# Recognition along a strand of a MaoC-like domain

A phenylalanine sat at the centre of this site on a bacterial MaoC-like domain-containing protein, offering both an aromatic ring and a strand backbone available for pairing. An 81-residue minibinder was varied against it. All structures were computer models, and all effects on binding were predicted from them rather than measured.

Target sequence: MPSTTYSVGEVFTKTFEFNAQNVKQFAALAGDYSPLHHDEEFARNSRFGGLIVSGTHYSALMMGMVGSYLTERGTGLGLEFNFQFRRAVLANDQVTADWVIKKIEPASKLGGDLISLHGELRNSTGELCVMAESKSLVMPSERI

Starting binder: DWITVRLRFEYPDDDTLTATARFYDSDGREFGRARAPAPLRDADGNPTRSLLRLTYDSPAGRLTAVMPVNAFSYDGYRALR

Modelled complex:
Amino acid sequence: MPSTTYSVGEVFTKTFEFNAQNVKQFAALAGDYSPLHHDEEFARNSRFGGLIVSGTHYSALMMGMVGSYLTERGTGLGLEFNFQFRRAVLANDQVTADWVIKKIEPASKLGGDLISLHGELRNSTGELCVMAESKSLVMPSERI
Amino acid sequence: DWITVRLRFEYPDDDTLTATARFYDSDGREFGRARAPAPLRDADGNPTRSLLRLTYDSPAGRLTAVMPVNAFSYDGYRALR
Repeated sequence: MPSTTYSVGEVFTKTFEFNAQNVKQFAALAGDYSPLHHDEEFARNSRFGGLIVSGTHYSALMMGMVGSYLTERGTGLGLEFNFQFRRAVLANDQVTADWVIKKIEPASKLGGDLISLHGELRNSTGELCVMAESKSLVMPSERI
Repeated sequence: DWITVRLRFEYPDDDTLTATARFYDSDGREFGRARAPAPLRDADGNPTRSLLRLTYDSPAGRLTAVMPVNAFSYDGYRALR
């Protein structure tokens, strides 16, 4: 029987690499045809100087991180995510996303714990691109 | 000058996720909203591997939020492995 033991201050981290091909593919999958994600000449002449990654692209990656982490020790249900997009990410760049557990609240009526996390995504030069918050319910795995 | 996206997930039953996206400008004013259900299982009853797209059309353009449908359920996470 797994325990849903988490601690405030736990951190998990992942690095993601982008290129023009995977950026265009994700944007198309998302139905986002902005030339900033698809047209290299257009993007080169923009204030960004090159193709940029869709905000929805790396925010989806950040959500996947939480889902993967919280389901290792129990059943996780995502409840809320807040993403503040502060800086564009160039399509030829690499980002590092960190999540830290900030709060754990018993939710006895729901059969588990509410886990609040703070997330940050930074580019290869360490600049903050995304600030995020999330809340999830984690229950014992036996609830399958 | 940033944009904030708030995503809220509801589980009306064991097989359905309902997602709401709300879009805010840097002054905290909501300027867009989209909501859609998604099945957590495919037609064969297996956890779905789909992405959900929430789209809001505004005078300034189309805003889209994309999320993995089953990344947060035990069954869905297992299926993605």

That phenylalanine was target F81. Binder I3, V5, L7 and F9 formed backbone hydrogen bonds with target F85, F83, F81 and L79, respectively, while the binder's later strands and a loop met the neighbouring helices. Each mutant was made from the current lead, initially the starting binder, and every swap refers to the binder.

## The loop and strands facing the helices

A71I left predicted affinity about the same. Alanine had only grazed target G67 and S68, whereas isoleucine reached M63, G78 and F81. Binder V66 lost contact with target F26, possibly offsetting that packing, and the swap was not kept.

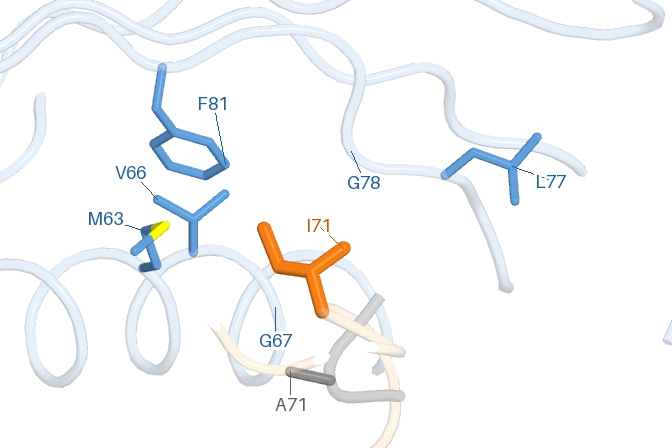
A71I near target M63, G78 and F81, with the old side chain gray, the new one orange and target residues blue. Dashes in these pictures mark polar contacts in a single prediction; the discussion ignores those that don't recur across predictions.

L51Q/Y77N lowered predicted affinity. Binder L51 had rested against target L29, which the polar glutamine scarcely reached, and binder F72 lost some helix contacts. Neither residue at binder position 77 touched the target steadily, although an indirect effect remained possible.

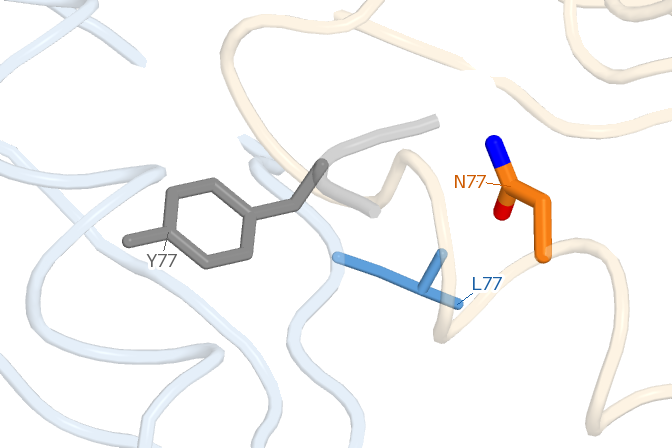
Y77N near target L77, with the old binder laid onto the new pose.

The R53I/V66W mutant was less likely to bind, by the model. Isoleucine preserved the contact with target A30. Tryptophan hydrogen-bonded to target T56 and reached A60, but gave up valine's packing against F26 and A30, perhaps a poor exchange.

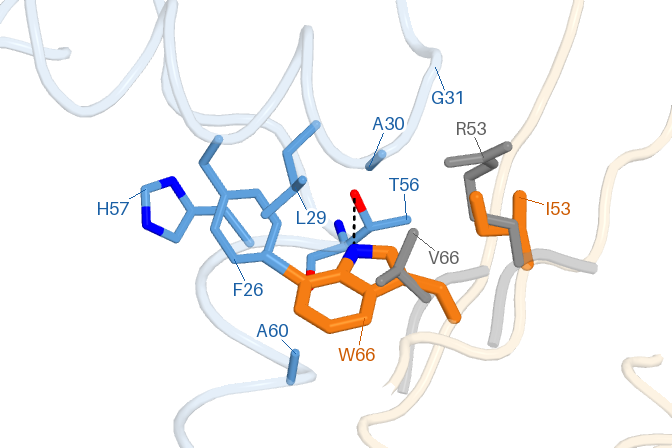
V66W and R53I beside target F26, A30, T56 and A60.

## The paired strand and nearby loops

L7W/F9S made little difference to predicted affinity and was set aside. Tryptophan retained leucine's contacts with target M63, F81 and F83. Serine kept the backbone bond to target L79 but lost the ring's packing, so one swap may have compensated for the other.

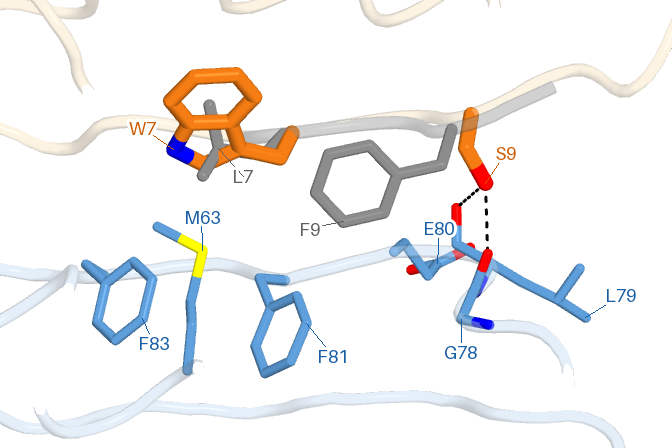
L7W and F9S against target M63, L79, F81 and F83.

With Y11D/F72Y, predicted affinity was far lower. Aspartate lost tyrosine's packing on target L77 and its hydrogen bond to the G78 backbone. Binder F72 had nestled among target V66, G67, L77, G78 and F81, but its replacement lay against T71 in a shifted pose. Either swap could have been responsible.

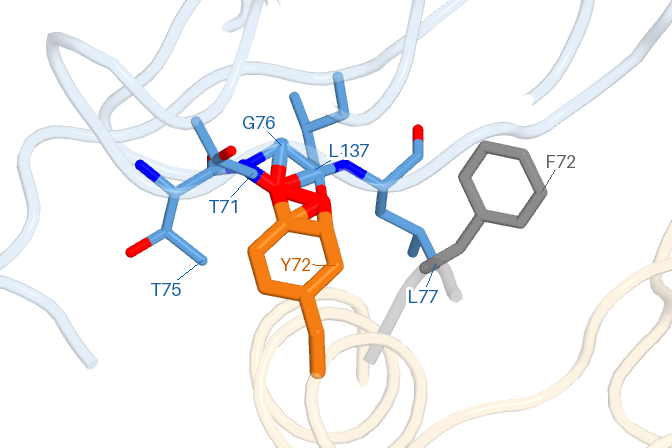
F72Y near target T71 and L77, with the old binder laid onto the new pose.

R53A/S73D was about as likely to bind as the current lead, by the model, and was not retained. Alanine largely withdrew from target A30, and aspartate lost serine's backbone bond to target G76. Both interactions therefore seemed dispensable.

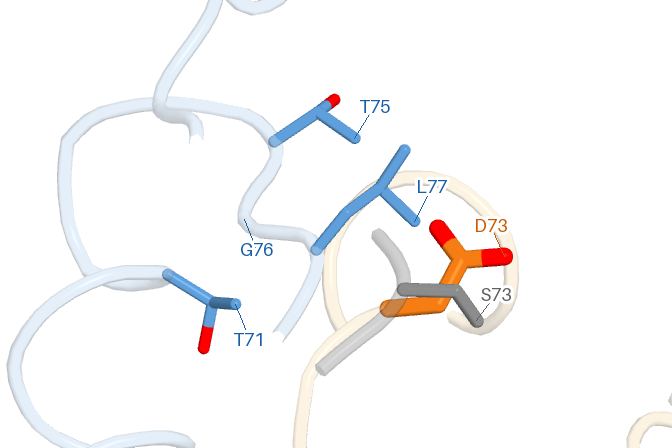
S73D beside target T75, G76 and L77.

V5K/L7I sharply lowered predicted affinity. No reliable pose emerged, so the new contacts were unknown. The original side chains had covered target F85, F83, F81 and M63, a nonpolar surface that may have been ill suited to lysine's charge, isoleucine's branching or both.

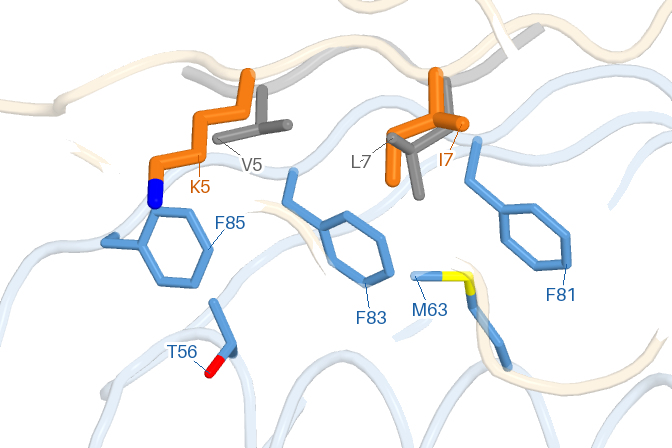
L7I and V5K with target M63, F81, F83 and F85.

After A71V, predicted affinity was essentially unchanged, and the current lead stood. Valine firmed up alanine's glancing contact with target G67, while binder V66 again parted from target F26.

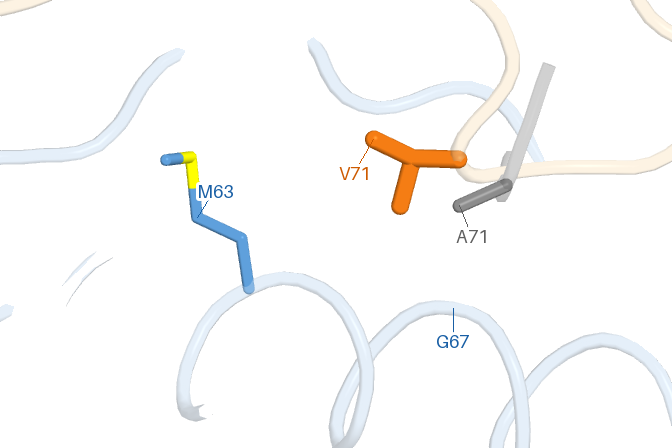
A71V beside target M63 and G67.

Y11W made the design far less likely to bind, by the model. Like tyrosine, tryptophan touched target L77 and hydrogen-bonded to the G78 backbone. However, the pose shifted, and binder F72 lost target V66, G67 and L77. The larger ring apparently preserved its own contacts at a neighbour's expense.

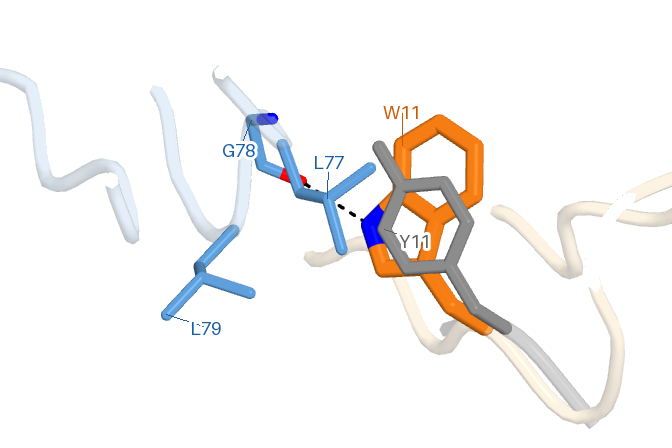
Y11W against target L77, G78 and L79.

L7F raised predicted affinity, and this mutant became the current lead. Phenylalanine had the same partners as leucine, target M63, F81 and F83, and kept the backbone bond to F81. No new contact explained the gain, though a flat ring may have fitted better among methionine and aromatic side chains.

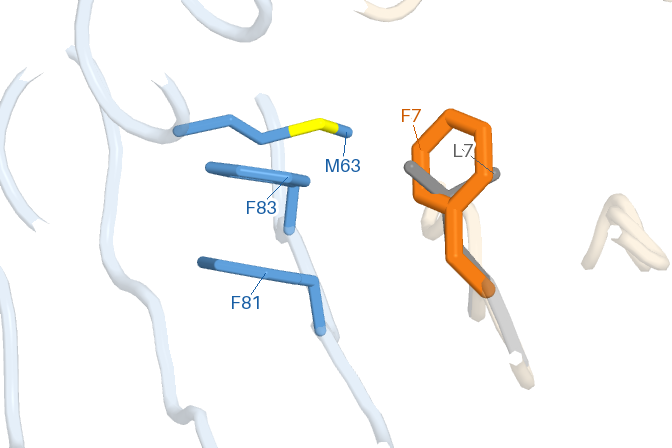
L7F among target M63, F81 and F83.

## The aromatic patch and the binder's helix

Predicted affinity for F7S/G76L was far lower. Serine maintained strand pairing but surrendered all packing against target M63, F81 and F83. Leucine, in the binder's helix, met target L77, while binder L80 lost that contact and binder V66 lost its hydrogen bond to target T56. Uncovering the aromatic patch was a plausible cause, though not an isolated one.

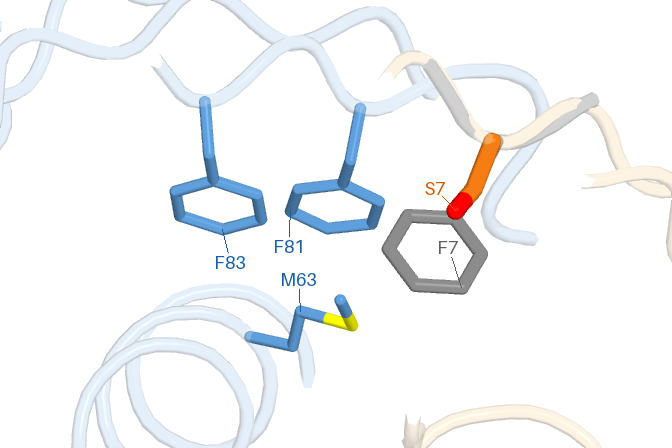
F7S facing target M63, F81 and F83.

G76A left predicted affinity roughly level and was not carried forward. The added methyl group settled against target T75, G76 and L77, a stretch that glycine had hardly engaged. Extra contact here brought no evident benefit.

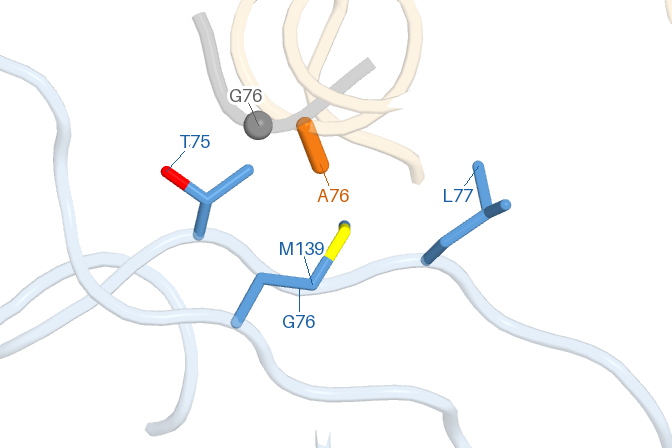
Binder G76A beside target T75, G76 and L77.

The model found V66A/A71L about equally likely to bind, so the current lead stayed. Alanine held on to target A30 and T56 but lost F26. Leucine reached target M63 and F81 as binder F72 left F81, suggesting that packing had merely been redistributed.

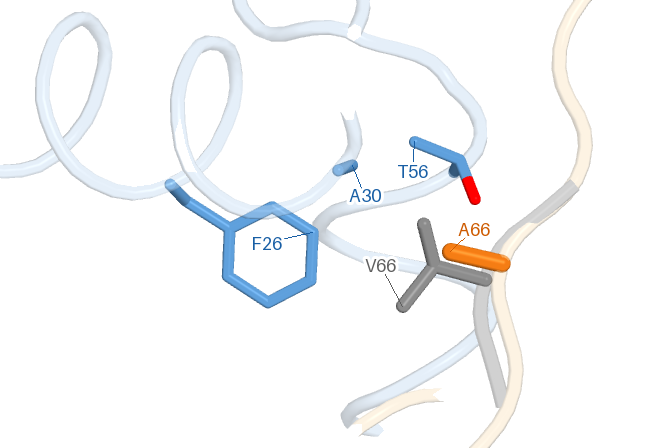
Binder V66A near target F26, A30 and T56.

## The polar and aromatic faces of the strand

R6N/A71I gave higher predicted affinity, and both swaps joined L7F in the current lead. Arginine had leaned on target N82, whereas the shorter asparagine hydrogen-bonded to E80 and N82. Isoleucine met target F81, which binder F72 left while gaining a backbone hydrogen bond to target T71. A71I alone had been neutral, pointing to asparagine or the combination, although that earlier mutant lacked binder F7.

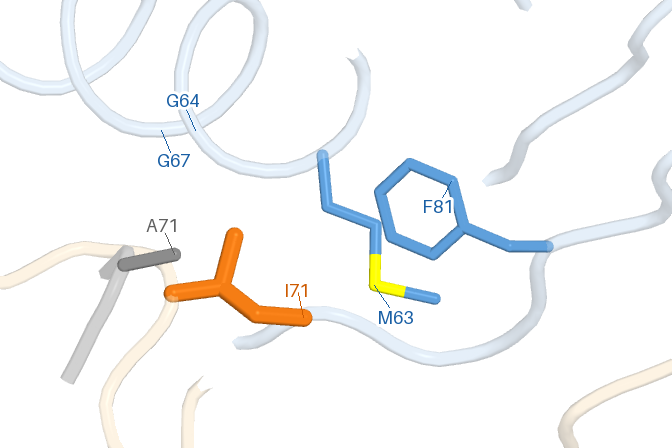
A71I among target M63, G67 and F81.

F7I/F72D was less likely to bind, by the model. Isoleucine still touched target M63 but no longer packed against F81 or F83. Aspartate hydrogen-bonded to target T71 while abandoning the ring's contacts with G67, L70, G76 and L77. Lost nonpolar coverage at either position could have accounted for the decline.

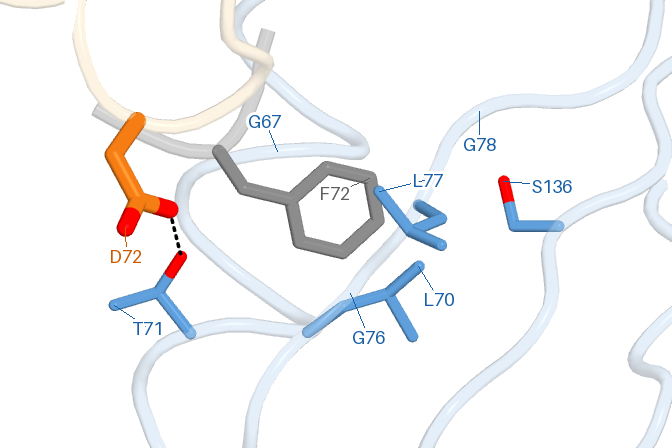
F72D near target L70, T71 and L77.

For R8K/M67H, predicted affinity fell. Lysine stayed beside target E80 without reproducing arginine's salt bridge, despite having the same charge. Histidine replaced methionine against target M63, bringing a more polar group to a greasy partner. Binder V66 also lost its hydrogen bond to target T56, leaving several possible causes.

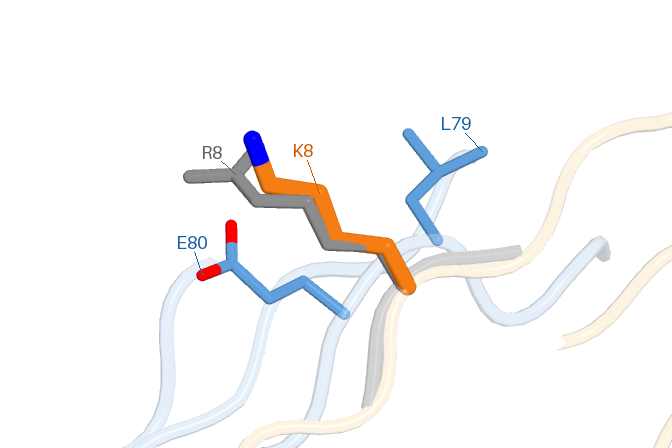
R8K beside target L79 and E80.

F7H/F9Y was more likely to bind, by the model, and became the current lead. Histidine kept target F81 and F83 but released M63, while tyrosine retained phenylalanine's contacts with target G78, L79 and F81. Nearby, binder I71 gained target G67 and G78, although hydrogen bonds to target T56 and T71 disappeared. These mixed changes did not clearly explain the gain or credit either swap.

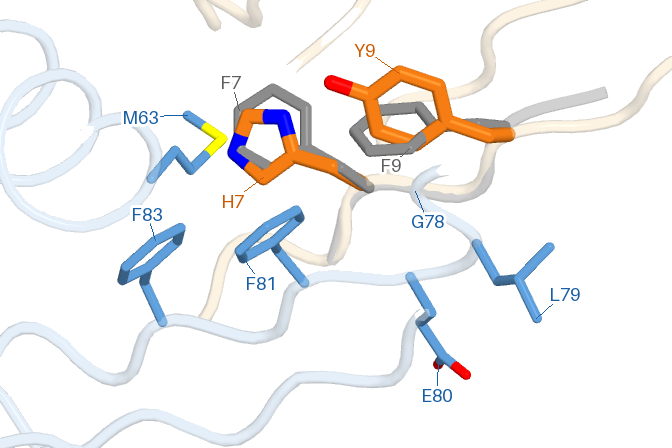
F7H and F9Y along target G78, L79, F81 and F83.

F72L lowered predicted affinity. Leucine kept target T71, G76 and L77 but traded L70 and T75 for G67 and G78. Binder M67 and L80 also lost target M63 and F26, respectively. Nonpolar character alone seemed insufficient, suggesting that phenylalanine's shape mattered.

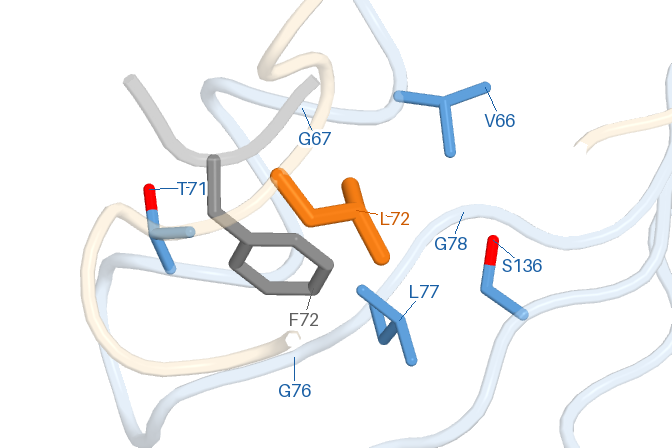
F72L among target G67, T71, G76, L77 and G78.

## The whole interface

The best design overall carried R6N/L7H/F9Y/A71I. Its predicted affinity was far higher than the starting binder's, and its interface was modelled with confidence.

Final binder: DWITVNHRYEYPDDDTLTATARFYDSDGREFGRARAPAPLRDADGNPTRSLLRLTYDSPAGRLTAVMPVNIFSYDGYRALR

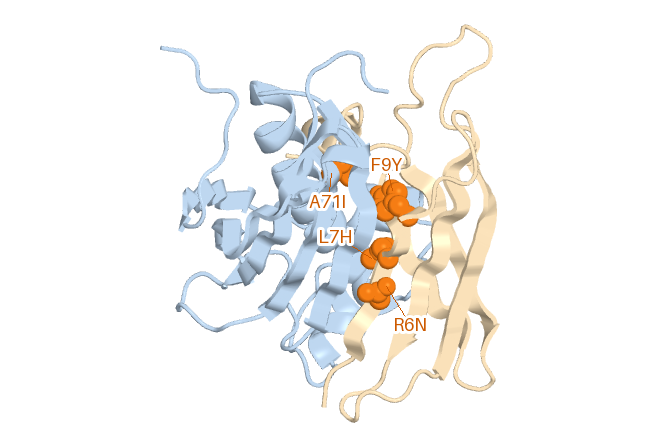
The final complex, with the target pale blue, the binder pale orange and side chains that differ from the start as orange spheres.

The predictions favoured a binder strand paired with target L79 through F85, with nonpolar V5 and rings at binder positions 7 and 9. Phenylalanine improved on leucine at 7, and histidine there with tyrosine at 9 did better still. On the polar face, they favoured binder N6, introduced together with I71, and retention of R8 near target E80 along with M67 against target M63.

In the binder's loops, the model preferred Y11 against target L77 and G78 and F72 between the target's helix and strand, where even conservative replacements cost predicted affinity. Added bulk alone at binder position 71, or alanine at 76, offered little. Changes to avoid, on the less certain evidence of paired swaps, were lysine at binder position 5, serine or isoleucine at 7, aspartate at 11 or 72, glutamine at 51 and tryptophan at 66.